The target was an Hpt domain-containing protein from Treponema.

Target sequence: MNDLNNQNVPKIQKAYEKCGCNYADALERFGSETLVEKIALKFLDDDSFSVLEEKMKGDDIYEKFRAAHGFKGVCANLGFSSLFELASELTEKFRAGQTEGTSEIFKELKNRKESLTGALREAAD

Starting nanobody, numbered sequentially along the chain: QVQLVESGGGLVQVGGSLRLSCVVSGSYSIFANMGWYRQAPGKRREMVADIKLAVIINYAGSVKGRFTISRDNAKKTSYLQMNNVKPEDTGVYYCRLAGDGDYWGQGTQVTVSS

The two are predicted to dock like this:
């Protein structure tokens, strides 16, 4: 039985758990639920995913690597585990000069990012 | 690839106010650490204020209560509001962005006159 149905669970924790992200890791790192909430909600203002999306439209593998690496770092800092794993996969493929399969990985990453931002907005309400 | 340009420095009288701006060009995350540092003649560069993880604000004890750091993410700009300035606030003020790289501006001179 998933604790996400408990009305005493913080709304931000529900957003993390719903999206396969690591709330416990974020809580341990930041030290309070209030701080996790503030930091996680700032993700809605961060442009690093939009930068990656724009670079994915072009042909510059080094720029794709830099953008994927930057987004991976944001996900790591915030405990966004399900996004981190795909961003890391993109980063390593671009580091190796490879583009095969990266469109599919990016499409799934975008789907997960959209789900997470939706859950974060609901938690802010 | 990332460049920082400070502005707003100049001459200010003791007890006065001054607002510094730092415009960031290039791609960066708001979760990168954004800060202001200063260097007085003959002294080491010291932290004045910073914003970590977009929300955690720290101040040097010597400026706490007088200076306020803020940022406007849409404008990619950091601000340092300096109120009730003192002669010891004189120096070159630097903007810093530290994250997936460590970047500094060229600095802007602040001179507090008695």
């Amino acid at each position: 039985m998933n604790d996400l149905n408990n009305q005493n669970v913080p709304k931000i924790q529900k957003a993390y758990e719903k999206c396969g992200c690591n709330y416990a890791d974020a809580l341990e790192r930041f030290g309070s639920e209030t701080l996790v909430e503030k930091i996680a909600l700032k993700f809605l203002d961060d442009d690093s995913f939009s930068v990656l999306e724009e670079k994915m439209k072009g042909d510059d593998i080094y720029e794709k690597f830099r953008a994927a690496h930057g987004f991976k770092g944001v996900c790591a800092n915030l405990g966004f585990s399900s996004l981190f794993e795909l961003a890391s996969e993109l980063t390593e493929k671009f580091r190796a000069g490879q583009t095969e399969g990266t469109s599919e990985i990016f499409k799934e990453l975008k789907n997960r990012k959209e789900s997470l931002t939706g859950a974060l907005r609901e938690a802010a309400d | 690839q990332v460049q920082l340009v400070e502005s707003g420095g100049g001459l200010v009288q003791v007890g006065g106010s001054l607002r510094l701006s730092c415009v960031v060009s290039g791609s960066y995350s708001i979760f990168a650490n954004m800060g202001w540092y200063r260097q007085a003649p003959g002294k080491r560069r010291e932290m004045v204020a910073d914003i970590k993880l977009a929300v955690i604000i720290n101040y040097a004890g010597s400026v706490k209560g007088r200076f306020t750091i803020s940022r406007d993410n849409a404008k990619k700009t950091s601000y340092l509001q300096m109120n009730n300035v003192k002669p010891e606030d004189t120096g070159v003020y630097y903007c810093r962005l530290a994250g997936d790289g460590d970047y500094w501006g060229q600095g802007t001179q602040v001179t507090v006159s008695s």

All structures were computed, and every statement about binding came from a predicted interface, not a measurement.

## Design 1: Ser29, Phe31 and Leu53

The nanobody received Ser29 to Gly and Phe31 to Leu in CDR1, and Leu53 to Gln in CDR2. Ser29 had hydrogen-bonded to target Asp46, Phe31 had nestled among target Ile39, Lys42, Phe43, Asp46, Val74 and Leu78, and Leu53 had touched target Phe30 and Ile39.

With these substitutions in place, predicted binding fell sharply, and no reliable complex emerged. Losing a hydroxyl, an aromatic ring or nonpolar surface could each have contributed. The starting sequence remained the working design.

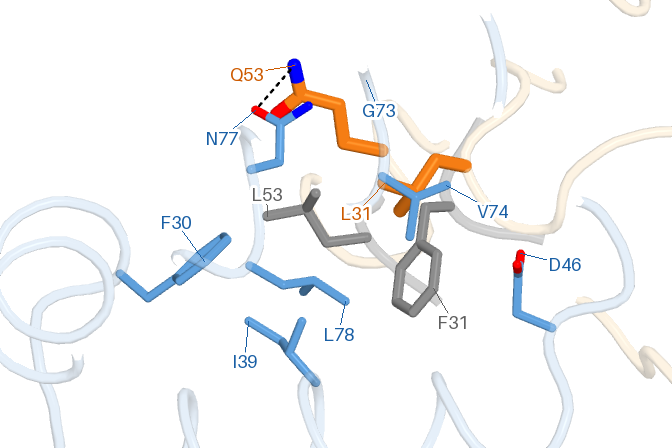
Phe31 to Leu and Leu53 to Gln near target Phe30, Ile39, Val74 and Leu78, with old side chains gray, new ones orange and target residues blue. In every panel, a dashed line is a polar contact in that particular model; the text follows the consensus of the predictions, so the two can differ.

## Design 2: Leu53

Leu53, which lay against target Phe30 and Ile39, was changed to Phe alone.

Relative to the working design, this made the predicted interaction stronger. Phe53 kept those contacts and also reached target Asn77, suggesting that a broad, flat ring covered this largely nonpolar patch better. It was carried forward.

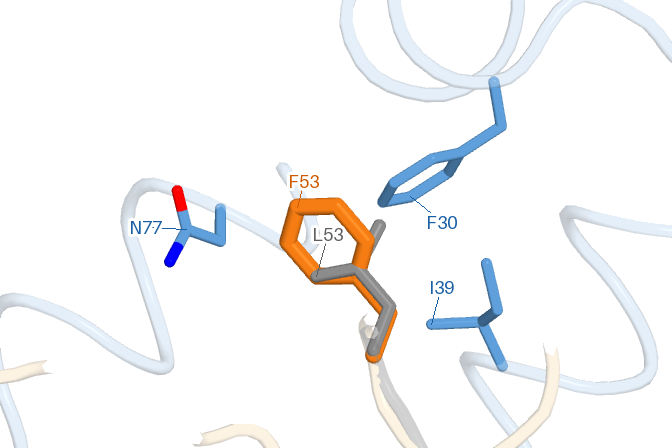
Leu53 to Phe beside target Phe30, Ile39 and Asn77.

## Design 3: Ile57

Ile57 in CDR2, which had no consistent target contact, became Pro.

The substitution probably impaired binding, according to the prediction, and was dropped. Pro57 made no lasting contact either, but the nanobody's Phe31 lost touch with target Ile39. Proline restricts the backbone and lacks an amide hydrogen, so it may have shifted the binding loops indirectly.

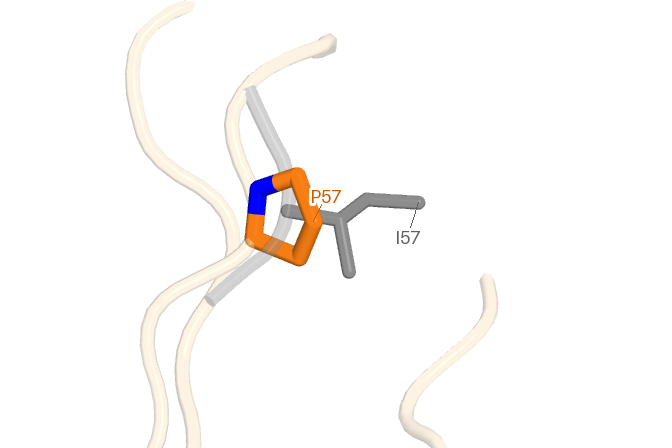
Ile57 to Pro, with no target residue close enough to draw.

## Design 4: Ile30, Phe31 and Ile56

This design combined Ile30 to Leu, Phe31 to Tyr and Ile56 to Glu. Ile30 had rested on target Lys42, Asp45 and Asp46, with a backbone hydrogen bond to Asp46. Phe31 had occupied the pocket around target Phe43, and Ile56 had touched target Leu35.

The variant was expected to bind far less tightly than the working design and was discarded. Its placement on the target was uncertain. A hydroxyl in a mostly nonpolar pocket, a charge beside a leucine and altered branching at position 30 were all possible causes.

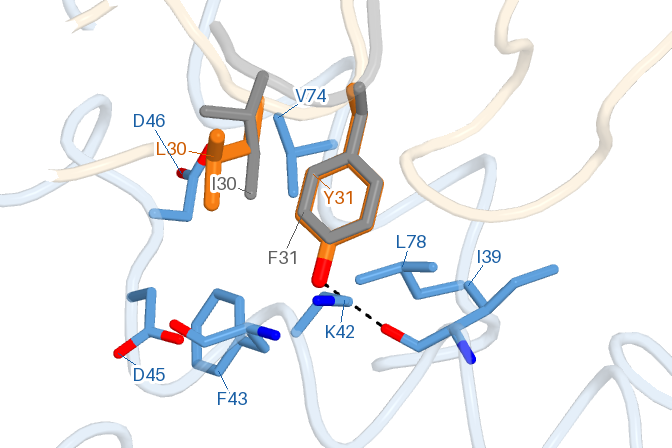
Phe31 to Tyr and Ile30 to Leu near target Lys42, Phe43, Asp45 and Asp46.

## Design 5: Ser29

Ser29, the hydrogen-bond partner of target Asp46, became Lys.

With Lys29 in place, predicted binding dropped steeply, leaving no dependable model of the complex. Although lysine can pair with aspartate, its long chain probably could not reproduce serine's close-range bond. Ser29 stayed.

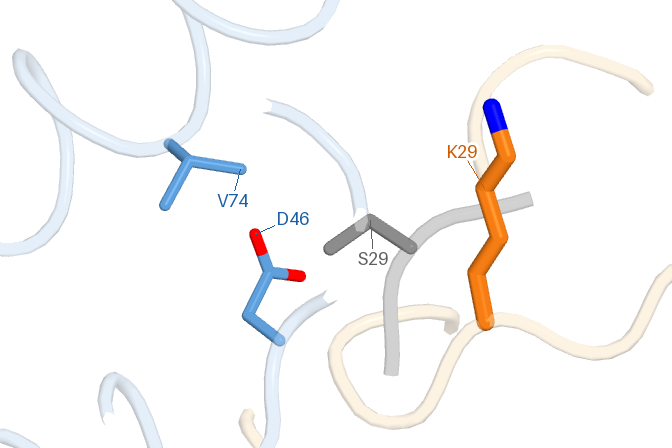
Ser29 to Lys near target Asp46 and Val74.

## Design 6: Ile30 and Phe53

Ile30 went to Arg and Phe53 back to Leu. Ile30 had lain along target Lys42, Asp45 and Asp46, and Phe53 against target Phe30, Ile39 and Asn77.

Relative to the working design, the pair made the predicted interaction much weaker and was rejected. No binding arrangement could be trusted. Because the starting nanobody had formed an interface with Leu53, Arg30 was the likelier cause, perhaps through its length or its charge near target Lys42.

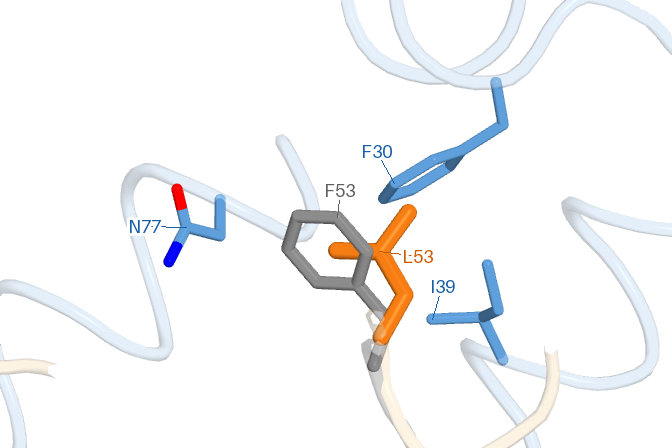
Phe53 to Leu near target Phe30, Ile39 and Asn77, with the variant laid onto the earlier design's pose.

## Design 7: Asn33 and Lys52

Asn33 to Pro in CDR1 was paired with Lys52 to Arg in CDR2. Neither original residue had touched the target consistently.

Together they probably improved binding, as modelled, and both entered the working design. Neither new residue made a stable contact, and the nanobody's Asp100 lost a hydrogen bond to target His69, so the contacts did not explain the gain. Better support for the loops was one possibility.

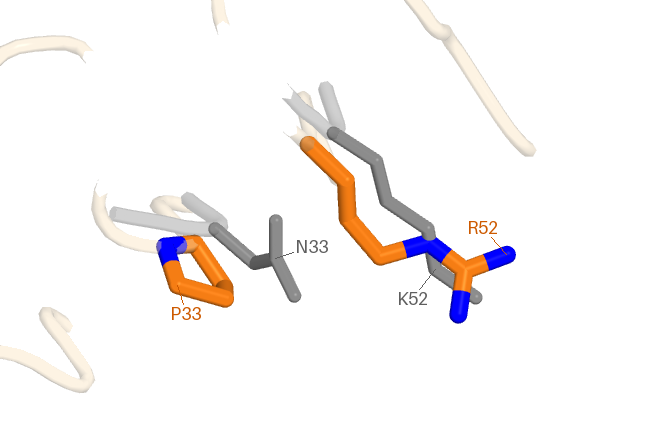
Asn33 to Pro and Lys52 to Arg, with no target residue close enough to draw.

## Design 8: Tyr28, Ile30 and Tyr103

The substitutions were Tyr28 to Phe, Ile30 to Thr and, in CDR3, Tyr103 to Lys. Tyr28 had no regular contact, Ile30 had spanned target Lys42, Asp45 and Asp46, and Tyr103 had grazed target Arg66.

The variant was predicted to bind much less tightly than the working design and was not kept. Thr30 retained the backbone hydrogen bond and contact with target Asp46 but lost Lys42 and Asp45. Phe28 brushed target Asp47, and Lys103 had no steady partner. Threonine's smaller nonpolar surface may have mattered, though it was not tested alone.

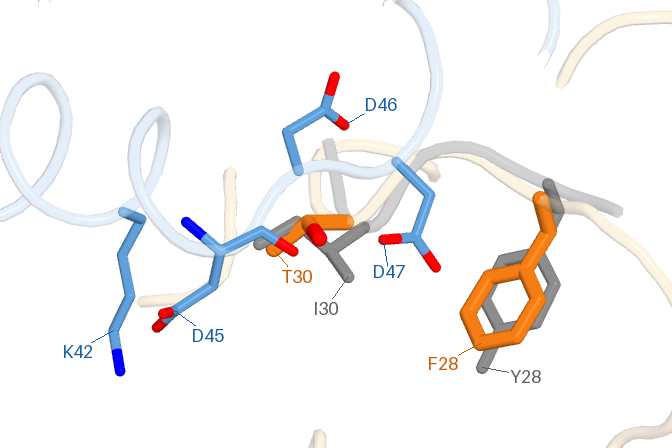
Ile30 to Thr and Tyr28 to Phe near target Lys42, Asp45, Asp46 and Asp47.

## Design 9: Ser29

Ser29, still bonded to target Asp46, was changed to Met.

With Met29 in place, predicted binding fell, so serine was retained. Methionine only skimmed target Asp47, and the backbone hydrogen bond from the nanobody's Ile30 to target Asp46 disappeared too. A small hydroxyl side chain therefore seemed to help seat the neighboring backbone as well as forming its own bond.

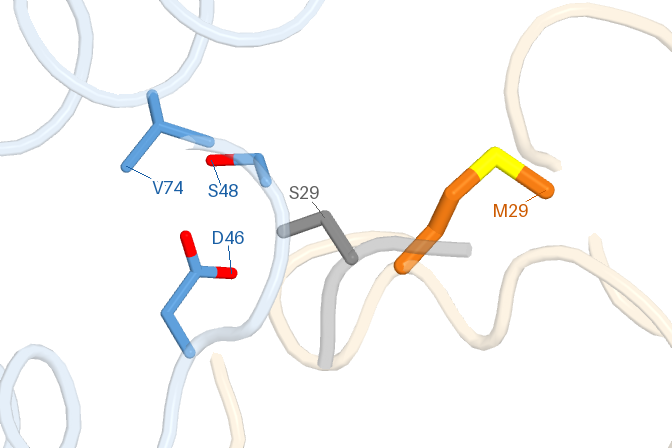
Ser29 to Met near target Asp46, Ser48 and Val74.

## Design 10: Val55 and Tyr103

Val55 to Phe in CDR2 was combined with Tyr103 to Trp. Val55 had sat against target Lys38, Ile39 and Lys42, while Tyr103 had only lightly met target Arg66.

Relative to the working design, these made the computed interaction far weaker, and neither was adopted. The nanobody had no well-defined position on the target. A ring at position 55 may have crowded the target helix, but Trp103 could also have contributed.

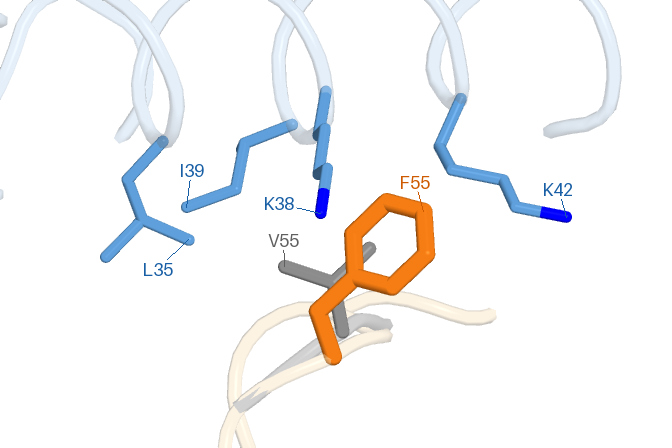
Val55 to Phe near target Leu35, Lys38, Ile39 and Lys42.

## Design 11: Asp100

Asp100 in CDR3, which by then formed a salt bridge with target Arg66, became Leu.

This probably made no real difference to predicted binding, and Asp100 stayed. Leu100 lay against target Arg66, His69 and Gly70. The nanobody's Tyr103 gained a hydrogen bond to target Arg66, while its Val55 lost target Lys38. The new contacts apparently offset those given up.

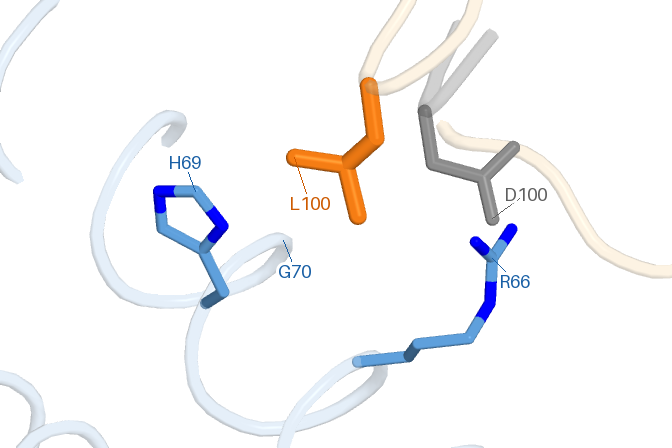
Asp100 to Leu beside target Arg66, His69 and Gly70.

## Design 12: Phe31 and Ala54

Phe31 went to Leu and Ala54, in CDR2, to Gln. Phe31 had filled the pocket around target Phe43, and Ala54 had touched target Lys42.

The variant was expected to bind far less tightly than the working design and was set aside. Leu31 reached only target Asp46 and Leu78. Gln54 still met target Lys42, but the nanobody's Ile30 lost that residue and its Val55 lost target Lys38. A new hydrogen bond from Tyr103 to target Arg66 evidently did not compensate. Leucine may have filled the pocket poorly, or glutamine may have pushed the loops away.

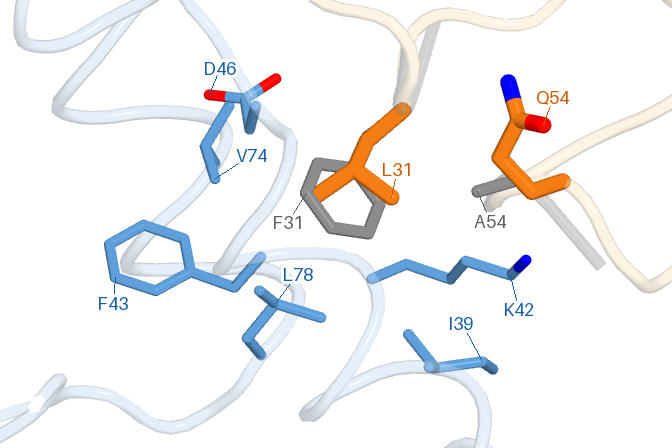
Phe31 to Leu and Ala54 to Gln near target Lys42, Phe43, Asp46 and Leu78.

## Design 13: Phe31, Ala32 and Gly99

Phe31 to Met was made alongside Ala32 to Asn in CDR1 and Gly99 to Ala in CDR3. Of the old residues, only Phe31, in its pocket, had steadily engaged the target.

With these in place, predicted binding rose, and all three were carried forward. Met31 touched target Lys42, Phe43, Val74 and Leu78, giving up Ile39 and Asp46. Asn32 and Ala99 made no persistent contacts. Flexible methionine may have adapted to the pocket, or the other two may have steadied the loops, but the contacts alone did not account for the gain.

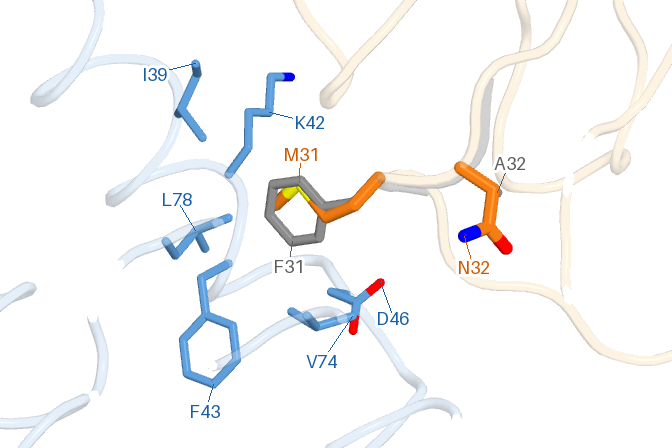
Phe31 to Met and Ala32 to Asn near target Lys42, Phe43, Val74 and Leu78.

## Design 14: Ser27 and Ile30

In CDR1, Ser27 became Phe and Ile30 became Tyr. Ser27 had touched target Val51, and Ile30 had lain on target Asp45 and Asp46, its backbone bonded to the latter.

Relative to the working design, the pair made the predicted interaction much weaker and was abandoned. No credible complex formed. Either ring might have been too bulky for a loop running so close to the target.

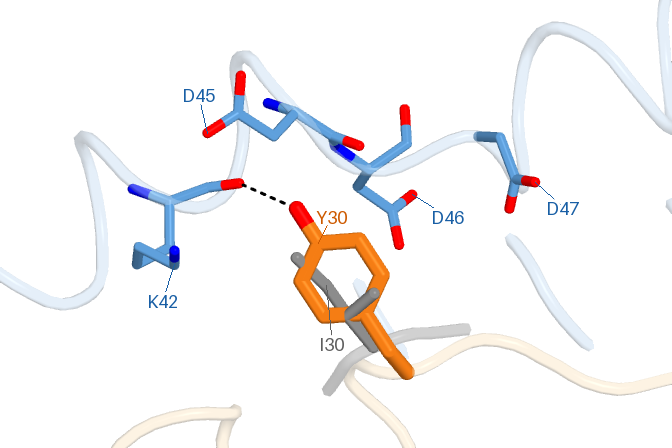
Ile30 to Tyr near target Lys42, Asp45, Asp46 and Asp47.

## Design 15: Tyr28 and Phe53

Tyr28 to Arg was paired with Phe53 to Ile. Tyr28 had brushed target Asp47, and Phe53 had covered target Phe30, Ile39 and Asn77.

The substitutions probably impaired binding severely, judging by the prediction, and were not retained. The complex was too uncertain to show new contacts. Losing the ring at position 53 was a plausible cause, though this design could not separate it from Arg28.

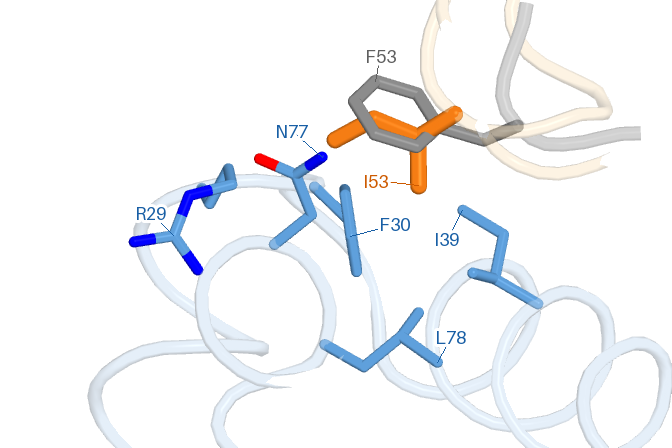
Phe53 to Ile near target Phe30, Ile39, Asn77 and Leu78.

## Design 16: Met31 and Met34

Met31 was returned to Phe, and Met34 in CDR1 became Val. Met31 had contacted target Lys42, Phe43, Val74 and Leu78, whereas Met34 had no steady target partner.

The variant was expected to bind about as well as the working design, which stayed unchanged. Phe31 kept those contacts and regained target Ile39 and Asp46, while Val34 stayed out of the interface. The pocket seemed to accept either Met or Phe, so methionine could not be assumed to explain the gain in design 13.

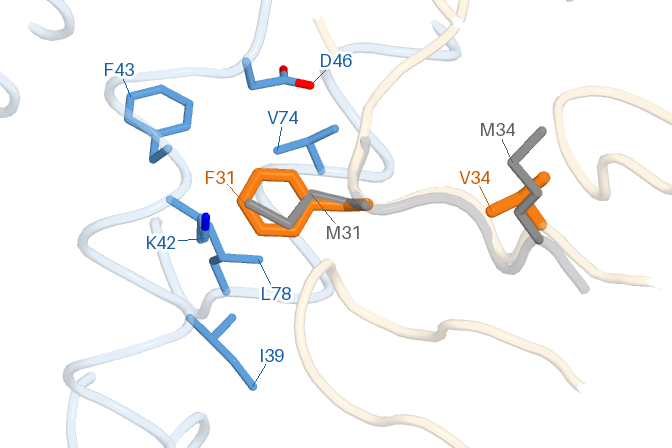
Met31 to Phe and Met34 to Val, with target Ile39, Lys42, Phe43, Asp46, Val74 and Leu78.

## Design 17: Phe53

Phe53, resting on target Phe30, Ile39 and Asn77, was changed to Ile alone.

With Ile53 in place, predicted binding fell sharply and no reliable placement remained, so Phe53 stayed. This substitution could thus have accounted for design 15 by itself. Since leucine had supported an interface in the starting nanobody, shape seemed to matter as well as hydrophobicity: isoleucine branches next to the backbone, unlike leucine and phenylalanine.

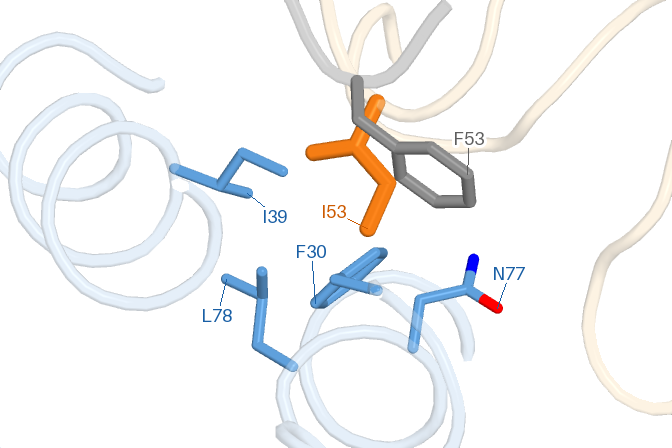
Phe53 to Ile beside target Phe30, Ile39, Asn77 and Leu78.

## Design 18: Val55

Val55, now touching target Ile39 and Lys42, became Tyr.

Relative to the working design, Tyr55 made the predicted interaction far weaker and was rejected. The model settled on no clear complex. Together with Phe55 in design 10, this suggested too little room for an aromatic ring against the target helix.

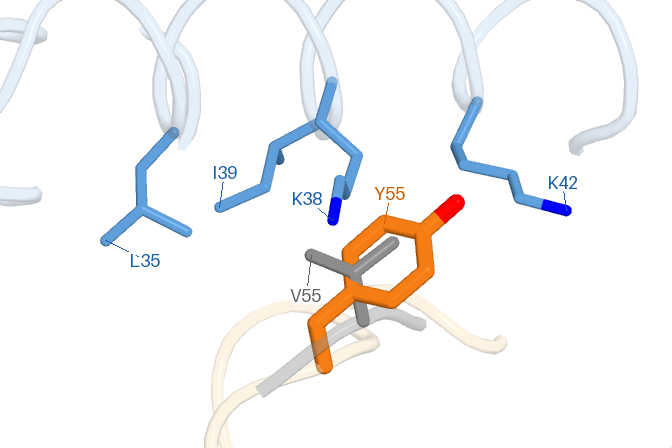
Val55 to Tyr near target Leu35, Lys38, Ile39 and Lys42.

## The resulting nanobody

Design 13 was the best overall, with a confidently modelled interface and far better predicted binding than the start. It carried Phe31 to Met, Ala32 to Asn, Asn33 to Pro, Lys52 to Arg, Leu53 to Phe and Gly99 to Ala.

Final sequence: QVQLVESGGGLVQVGGSLRLSCVVSGSYSIMNPMGWYRQAPGKRREMVADIRFAVIINYAGSVKGRFTISRDNAKKTSYLQMNNVKPEDTGVYYCRLAADGDYWGQGTQVTVSS

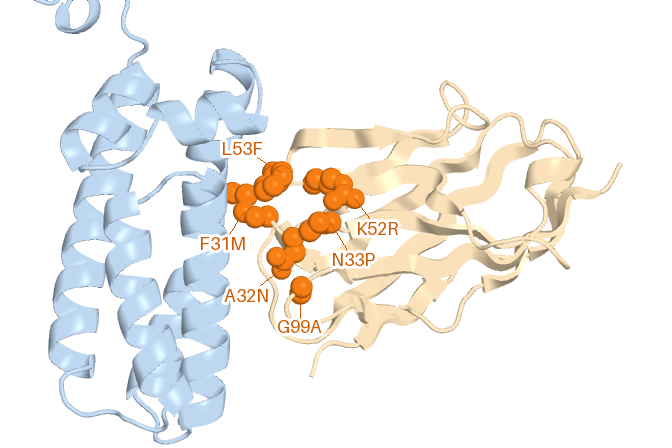
The final complex, with the target pale blue, the nanobody pale orange and side chains differing from the start as orange spheres.

## What the predictions favored

CDR1 and CDR2 carried most of the interface, against a largely helical target surface. The predictions favored Met or Phe at nanobody position 31, in the pocket lined by target Phe43, Val74 and Leu78, and Phe at position 53, over target Phe30, Ile39 and Asn77. Phe53 was the only improvement traced to a single substitution.

At target Asp46, they favored the nanobody's small, hydrogen-bonding Ser29 and the backbone bond from Ile30. Every design replacing Ile30 fared much worse, although each carried other changes. Compact, nonpolar Ala54, Val55 and Ile56 suited the target helix bearing Leu35, Ile39 and Lys42.

Elsewhere, the nanobody's Ser27 touched target Val51, and its Gln1 and Asp100 formed a hydrogen bond and a salt bridge with target Arg66. Position 100 served about equally well with Leu. Substitutions outside the contact surface also appeared to matter, for reasons that remained unclear.

The predictions argued against long side chains at nanobody position 29, Ile at 53, aromatic rings at 55 and Pro at 57. Leu or Tyr at 31 and polar residues at 53, 54 or 56 were also suspect, though they were tried only in combinations.